Our target is a HicB family antitoxin from Eggerthella, or possibly one domain of it. The site we are looking at is a helical face, rich in acidic residues, with a strand and some loops running alongside.

Here is the target sequence: MSEAGRSNMLSYRGYSTFVRYDTASGRLYGKLEGVRAYVDYELDDRYGSVEEAFREAVDDYLAYCEDAGIVPEKPYSGKFNVRVTPTLHAAAAAKADREGTTLNNVVKEALAAYV

And here is our starting binder, a nanobody of 126 residues: EVQLVESGGGLVQPGGSLRLSCAASGRTDSLHSMAWFRQAPGQEREFVAGIRLRYGITLYADSVRGRFTNSRDNSKNTLYLQMNSLRAEDTAVYYCAATSRKSDTLRSKPESYNYWGQGTLVTVSS

Co-folded model of the target and the binder:
């Protein structure tokens, strides 16, 4: 059974966003996730498709990189290092062994359940 | 037939803040995007920050990200640039620019903009 996609997440051309709501302004907003470059969008309350706003923000970022002669930043690769306690490490490894799976898979599933 | 007037420049110490304003008048309903550029002596105009007026898409040059913020007032006729954590290398004449030319994307090159303000001087010095 595959997990359904997150309702507030969008993807386009290798970039992602989480759509947010600002209670003070009543507007939907977000940014390109996983990059240091600052590109954000905020919908006018009269009009807009947040999907279109996000796609245009990605296209604008890439156009800026082209104009500036900059290599665009890559978003998250899916690889990262973590430091956990030896006790937690041992518990995760034992779970992987009991279930006939990998330590990576145990960590992946734990993160998916928590976030 | 769009007029842009900048204000808010001045002398500030390193680490300080300034807020620049760009008041737009005339046929502003036709504008596609607005941007801030800056020019230090002997340098070409450098893109600082821009806004695509449809969807409020805001983009910042890498040199200012995290320190500068674009915003507009509720009338959408004034663009602000909030400049924080100012450094000596931010010293320049700051220009507001706008274009009504249709484009798929927000552009960061000066030749893409057909309306320009007079400039406002920002000096960051101890």
């Amino acid at each position: 059974m595959s997990e359904a996609g997150r309702s507030n997440m969008l993807s386009y051309r290798g970039y992602s966003t989480f759509v947010r709501y600002d209670t003070a302004s009543g507007r939907l907003y977000g940014k390109l996730e996983g990059v240091r470059a600052y590109v954000d969008y905020e919908l006018d309350d009269r009009y807009g498709s947040v999907e279109e706003a996000f796609r245009e923000a990605v296209d604008d970022y890439l156009a800026y990189c082209e104009d500036a002669g900059i290599v665009p930043e890559k978003p998250y690769s899916g690889k990262f290092n973590v430091r956990v306690t030896p006790t937690l490490h041992a518990a995760a490894a034992a779970k992987a062994d009991r279930e006939g799976t990998t330590l990576n898979n145990v960590v992946k599933e734990a993160l998916a359940a928590y976030v | 037939e769009v007029q842009l007037v900048e204000s808010g420049g001045g002398l500030v110490q390193p680490g300080g803040s300034l807020r620049l304003s760009c008041a737009a008048s005339g046929r502003t309903d036709s504008l596609h995007s607005m941007a801030w550029f800056r020019q230090a002596p002997g340098q070409e105009r450098e893109f600082v920050a821009g806004i695509r007026l449809r969807y409020g898409i805001t983009l910042y040059a890498d040199s200012v990200r995290g320190r500068f913020t674009n915003s507009r007032d509720n009338s959408k006729n004034t663009l602000y640039l909030q400049m924080n954590s100012l450094r000596a290398e931010d010293t320049a004449v700051y220009y507001c620019a706008a274009t009504s030319r249709k484009s798929d994307t927000l552009r960061s090159k000066p030749e893409s903009y057909n309306y320009w303000g007079q400039g406002t001087l920002v000096t960051v010095s101890s």

We number sequentially along each chain, with no antibody numbering scheme. On the target, the helical part of the site runs from E52 to D67 and the strand from V39 to E42. The structures and effects you will hear about are all predictions from a structural model, plausible but never checked by experiment.

Each mutant carries a single edit, chosen by a script, and is compared with the parent sequence, meaning the best design up to that point.

## Mutant 1: R52H

We begin with R52H, in the binder's CDR2. The arginine lies against the target's E56 and forms salt bridges with E56 and D60.

Set against the parent sequence, the mutant is predicted to be far worse. The model cannot settle on a bound arrangement, so we have no new contacts to inspect. Histidine is shorter and mostly uncharged at neutral pH, so it probably fills space beside those carboxylates without balancing their charge.

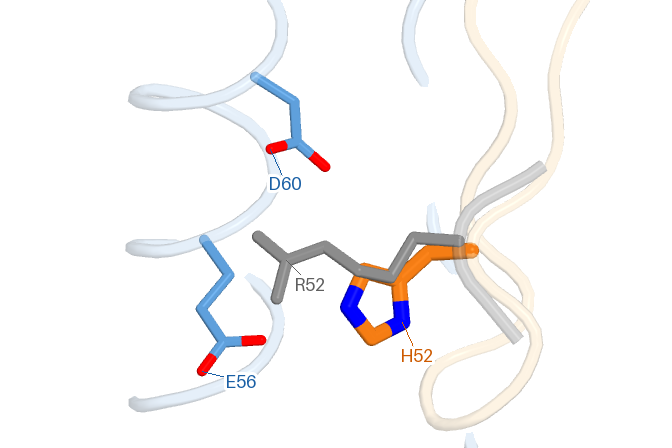
R52H is laid onto the parent's pose near the target's E56 and D60, with the old side chain in gray, the new one in orange and target residues in blue. Here and below, any dashes link polar atoms that lie close in one sampled model; the text follows the consensus of the predictions, so the two can differ.

## Mutant 2: G56F

Next is G56F, also in CDR2. The glycine only grazes the target's strand at D40, Y41 and E42.

Predicted affinity for the target improves, and G56F becomes part of the parent sequence. Yet the phenylalanine makes just the same glancing contact. Elsewhere, the binder's R54 gains a salt bridge to the target's E56, while the binder's L59 loses touch with the target's Y61. Replacing a flexible glycine may steady the loop, but the ring's own contacts don't explain the gain.

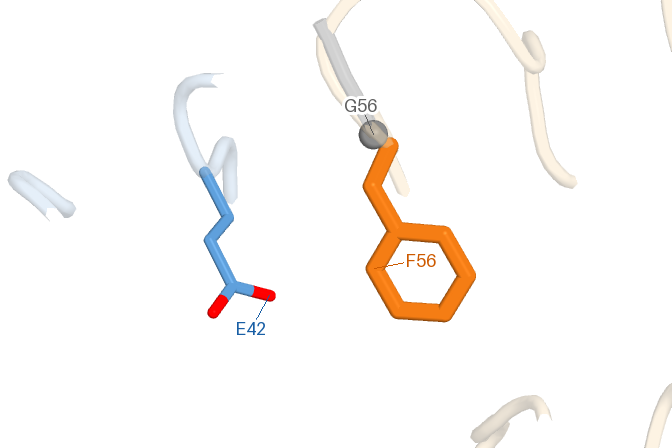
A close-up shows G56F beside the target's E42.

## Mutant 3: K102N

We move to CDR3 for K102N. This lysine has no lasting contact with the target.

The edit has an essentially neutral influence on predicted binding, and we keep the lysine. The asparagine doesn't engage the target either, and the salt bridge from the binder's R54 to the target's E56 drops out at no apparent cost. Even with an acidic partner, a positive charge away from the contact surface seems to count for little.

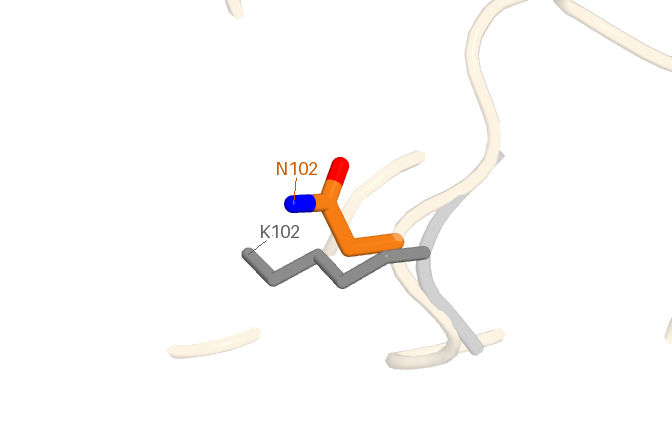
K102N is shown with no target residue near enough to be drawn.

## Mutant 4: L59Y

Back in CDR2, we have L59Y. The leucine nestles against the target's V39 and Y64, a hydrophobic patch between strand and helix.

Compared with the parent sequence, this one comes out far worse in the model. The tyrosine still reaches Y64 but loses V39. The binder's R52 no longer rests against the target's E56, its R54 loses the salt bridge there, and its D62 loses a backbone hydrogen bond to the target's Y64. A new salt bridge from the binder's R107 to the target's D60 doesn't make up for this. The larger, rigid ring probably fits the patch poorly and shifts its neighbours.

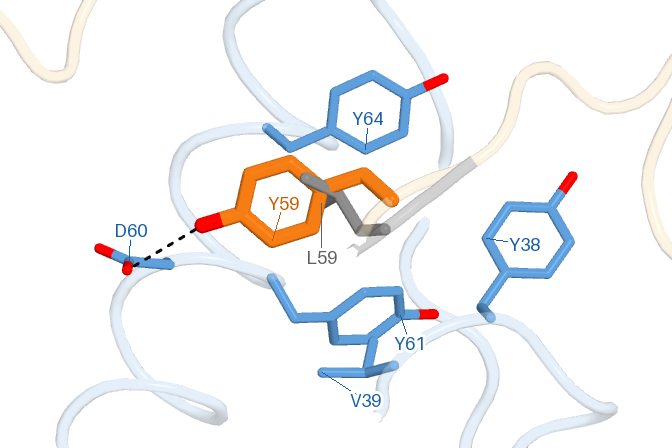
L59Y is shown among the target's Y38, V39, D60, Y61 and Y64.

## Mutant 5: R52Y

R52Y puts an aromatic ring in place of the CDR2 arginine that pairs with the target's E56 and D60.

The computed affinity falls sharply, and no reliable pose emerges. Tyrosine is long and can donate a hydrogen bond, but it has no positive charge. As with histidine, a ring seems a poor substitute for arginine between these acids.

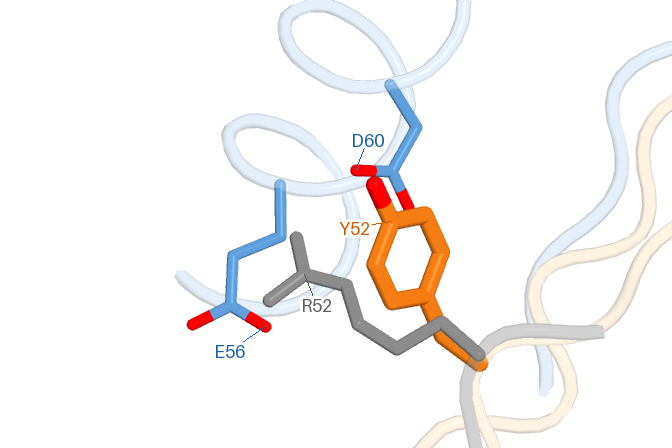
R52Y is overlaid on the parent's pose, with the target's E56 and D60.

## Mutant 6: Y55K

Now consider Y55K, in CDR2. The tyrosine touches the target's L43, G48, E52, A53 and E56 and hydrogen-bonds to E52, while its backbone pairs with that of the target's E42.

This edit leaves predicted binding about where it was, so the tyrosine stays. The lysine lies along the target's Y47, E52, A53 and E56, hydrogen-bonds to the Y47 backbone and forms a salt bridge with E56. However, the pairing with E42 goes, the binder's R54 loses its salt bridges, and its L59 comes away from the target's V39. It looks like an even trade, with lysine taking over some of the charge pairing from R54.

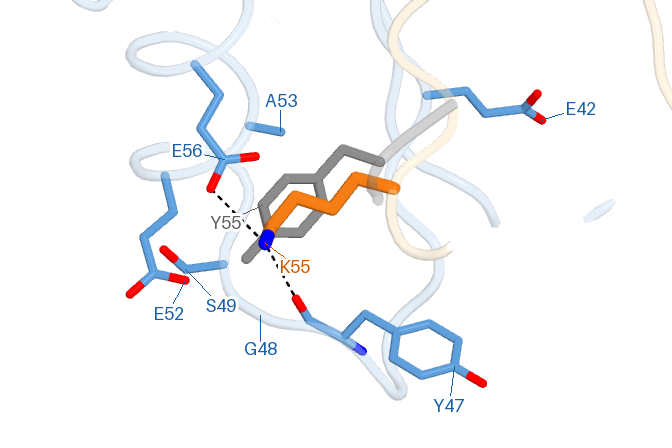
Y55K is shown with the target's E42, Y47, E52, A53 and E56 among its neighbours.

## Mutant 7: R52L

With R52L, a branched hydrocarbon replaces the CDR2 arginine that lies on the target's E56 and bridges to E56 and D60.

Mutant against parent sequence, the prediction is far worse, and the model cannot place the binder with any certainty. Leucine could mimic the greasy stem of arginine, but it would probably shield the carboxylates from water while offering them no partner.

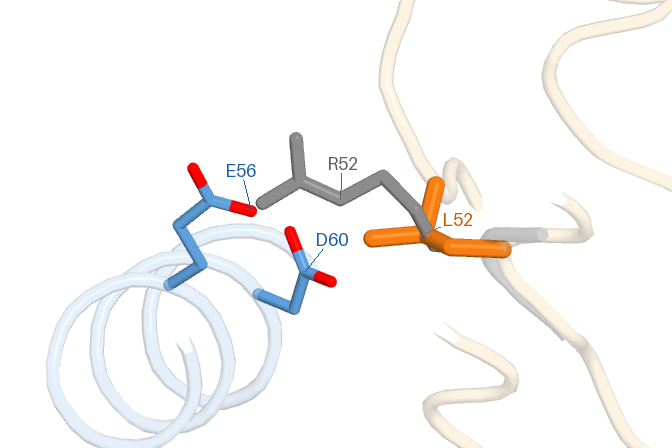
R52L is superimposed on the parent's pose beside the target's E56 and D60.

## Mutant 8: R54S

R54S changes a neighbouring CDR2 arginine, which forms salt bridges with the target's E52 and E56.

Modelled affinity worsens, and we keep the arginine. The serine manages a hydrogen bond to E56, and the binder's L59 regains contact with the target's Y61, but the salt bridges from this position are gone. A short, neutral hydroxyl appears to be only a partial replacement for a long, charged side chain.

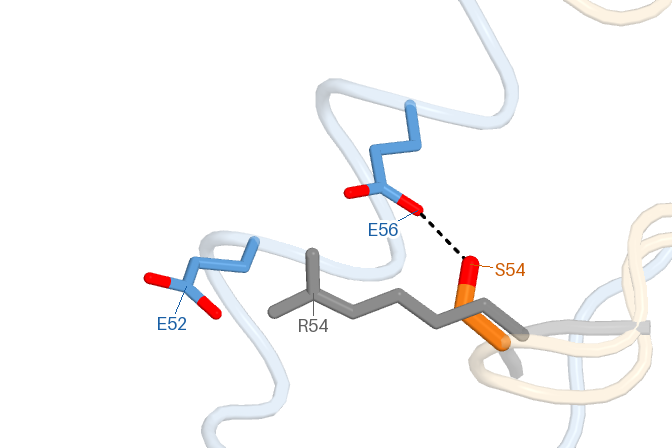
A close-up shows R54S with the target's E52 and E56.

## Mutant 9: L106Y

L106Y takes us to CDR3. The leucine rests against the target's D60, and its backbone hydrogen-bonds to that same residue.

The edit strongly disfavors binding in the model, which finds no dependable pose. Tyrosine has the same backbone, so the side chain is the natural suspect. Perhaps the ring is too large to let the loop sit close against the helix.

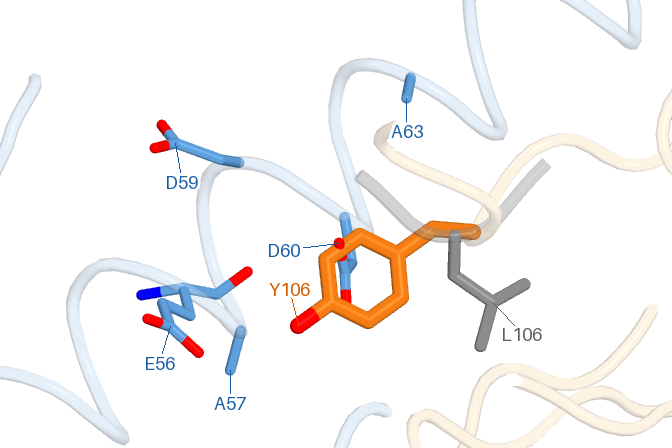
L106Y is laid onto the parent's pose near the target's E56, A57, D59, D60 and A63.

## Mutant 10: T58K

Our next edit is T58K, in CDR2. The threonine meets the target through a backbone-to-backbone hydrogen bond with D40, on the strand.

Relative to the parent sequence, the mutant is predicted to be better, and we carry T58K forward. The backbone bond survives, and the lysine side chain now lies along D40 and forms a salt bridge with it. The likely advantage is that the edit adds a charge pair while leaving the other contacts intact.

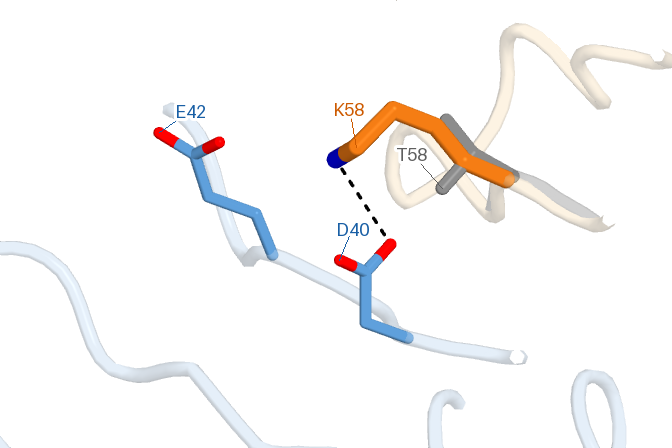
T58K is shown beside the target's D40 and E42.

## Mutant 11: I57R

One position back in CDR2 is I57R. The isoleucine sits between the target's strand and helix, touching Y41, E56, A57 and D60.

Expected affinity drops steeply, and the model offers no trustworthy complex. With acids nearby, you might have expected arginine to suit. But the isoleucine seems to fill a snug space over Y41 and A57, where a long, charged group would be hard to accommodate.

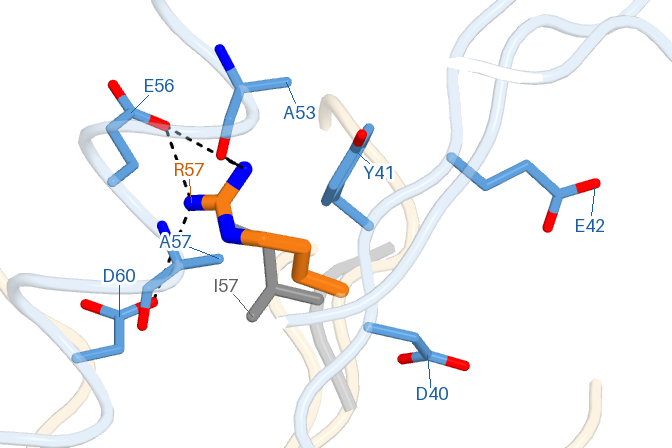
I57R is shown with surrounding target residues, including Y41, E56, A57 and D60.

## Mutant 12: Y55D

Y55D replaces the CDR2 tyrosine that pairs its backbone with the target's E42, hydrogen-bonds to E52 and spreads across L43, G48, E52, A53 and E56.

This edit weighs heavily against predicted binding, and no convincing pose is found. Aspartate is too short to cover that surface, and it brings a negative charge close to the target's glutamates. Since lysine is tolerated here, repulsion and lost reach are likelier explanations than the missing ring alone.

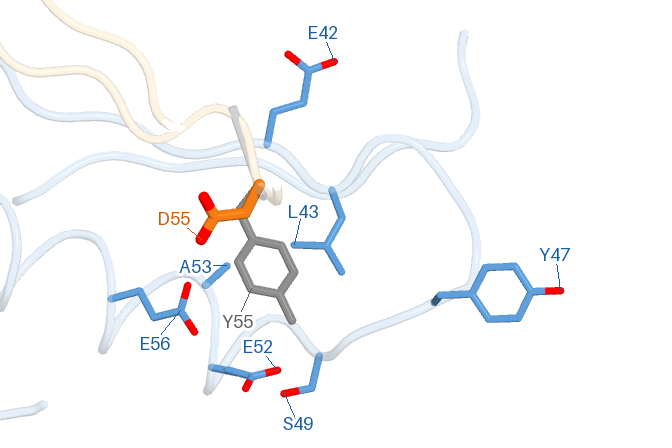
Y55D is overlaid on the parent's pose near the target's E42, L43, E52, A53 and E56.

## Mutant 13: Y55W

Y55W offers a larger aromatic at the same position, where tyrosine covers the target's L43, G48, A53 and E56 and hydrogen-bonds to E52.

Beside the parent sequence, the mutant is computed to be worse. Tryptophan keeps the backbone pairing with the target's E42 and most of the packing, and the binder's L59 picks up contact with the target's D60. But the new ring loses G48 and hydrogen-bonds to E56 instead of E52. It may fit less well than tyrosine, and it lacks the charge that lysine offers in compensation.

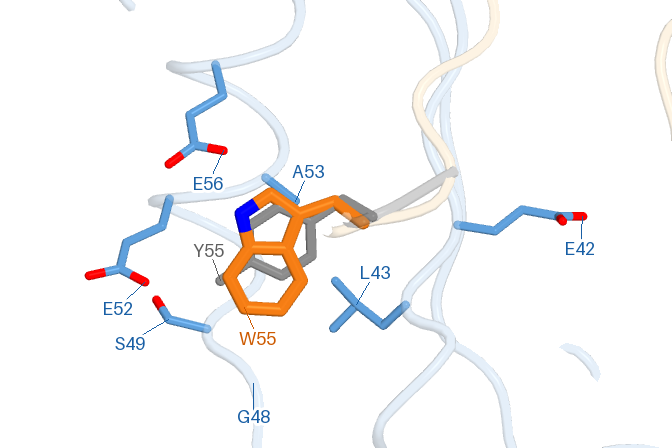
Y55W is shown among the target's E42, L43, G48, E52, A53 and E56.

## Mutant 14: S108K

In CDR3 we have S108K. The serine hydrogen-bonds to the target's D67 through both its backbone and its hydroxyl.

Predicted affinity is much reduced. The lysine keeps the backbone bond and lies against the target's Y64, D67 and A68, but it loses the side-chain hydrogen bond and forms no salt bridge. A short donor probably suits this close approach, whereas lysine overshoots the carboxylate. The contacts only partly account for so large a loss.

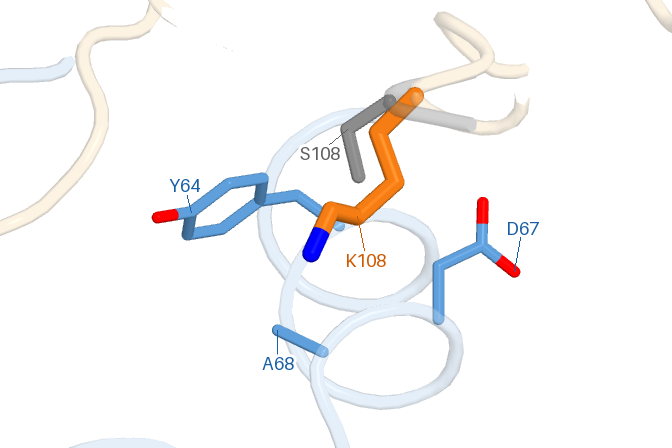
S108K is shown with the target's Y64, D67 and A68.

## Mutant 15: R52G

R52G removes the side chain of the CDR2 arginine that forms salt bridges with the target's E56 and D60.

The edit disfavors predicted binding, though less severely than the other replacements here. Glycine makes no lasting contact, but the complex still holds together in the model. Among other shifts, the binder's L59 gains the target's D60, its S108 gains Y64, and its Y55 loses G48. Losing the charge appears costly in itself, and putting uncharged bulk in its place appears costlier, perhaps because a gap at least lets water reach the acids.

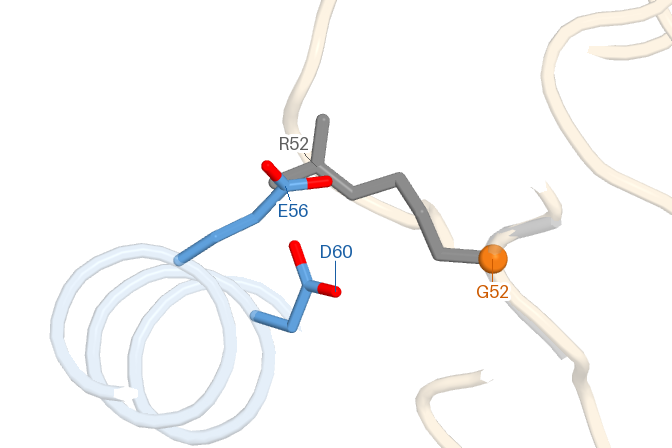
R52G is shown beside the target's E56 and D60.

## What the target asks of a binder

The best design overall carries G56F and T58K. It is predicted to be far better than our starting nanobody, and the model is confident about its interface.

Here is its sequence: EVQLVESGGGLVQPGGSLRLSCAASGRTDSLHSMAWFRQAPGQEREFVAGIRLRYFIKLYADSVRGRFTNSRDNSKNTLYLQMNSLRAEDTAVYYCAATSRKSDTLRSKPESYNYWGQGTLVTVSS

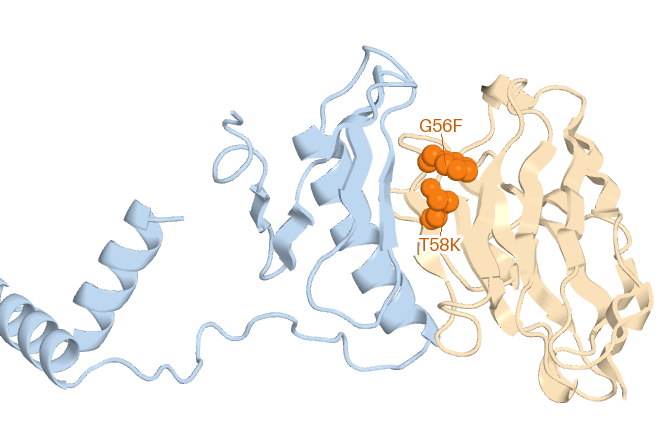
The whole final complex is shown with the target in pale blue, the binder in pale orange and the side chains that differ from the start as orange spheres.

The predictions favor positive charges placed where they can reach a particular acid. On the binder, that means R52 for the target's E56 and D60, R54 for E52 and E56, and K58 for D40. Between these, they favor compact hydrophobic side chains: the binder's I57 over the target's Y41 and A57, L59 against V39 and Y64, and L106 against D60.

Binder position 55 does best with tyrosine or lysine, and position 108 with a small hydrogen-bond donor for the target's D67. Phenylalanine is preferred to glycine at 56, for reasons that remain unclear. The binder's R65, K76 and R107 also make contacts, but no mutant tests their importance.

What the predictions warn against is uncharged bulk at binder position 52, an acid or tryptophan at 55, tyrosine at 59 or 106, and long basic side chains at 57 or 108. Acidic as this site is, added positive charge is favored only where the side chain has room to fit and a partner within reach.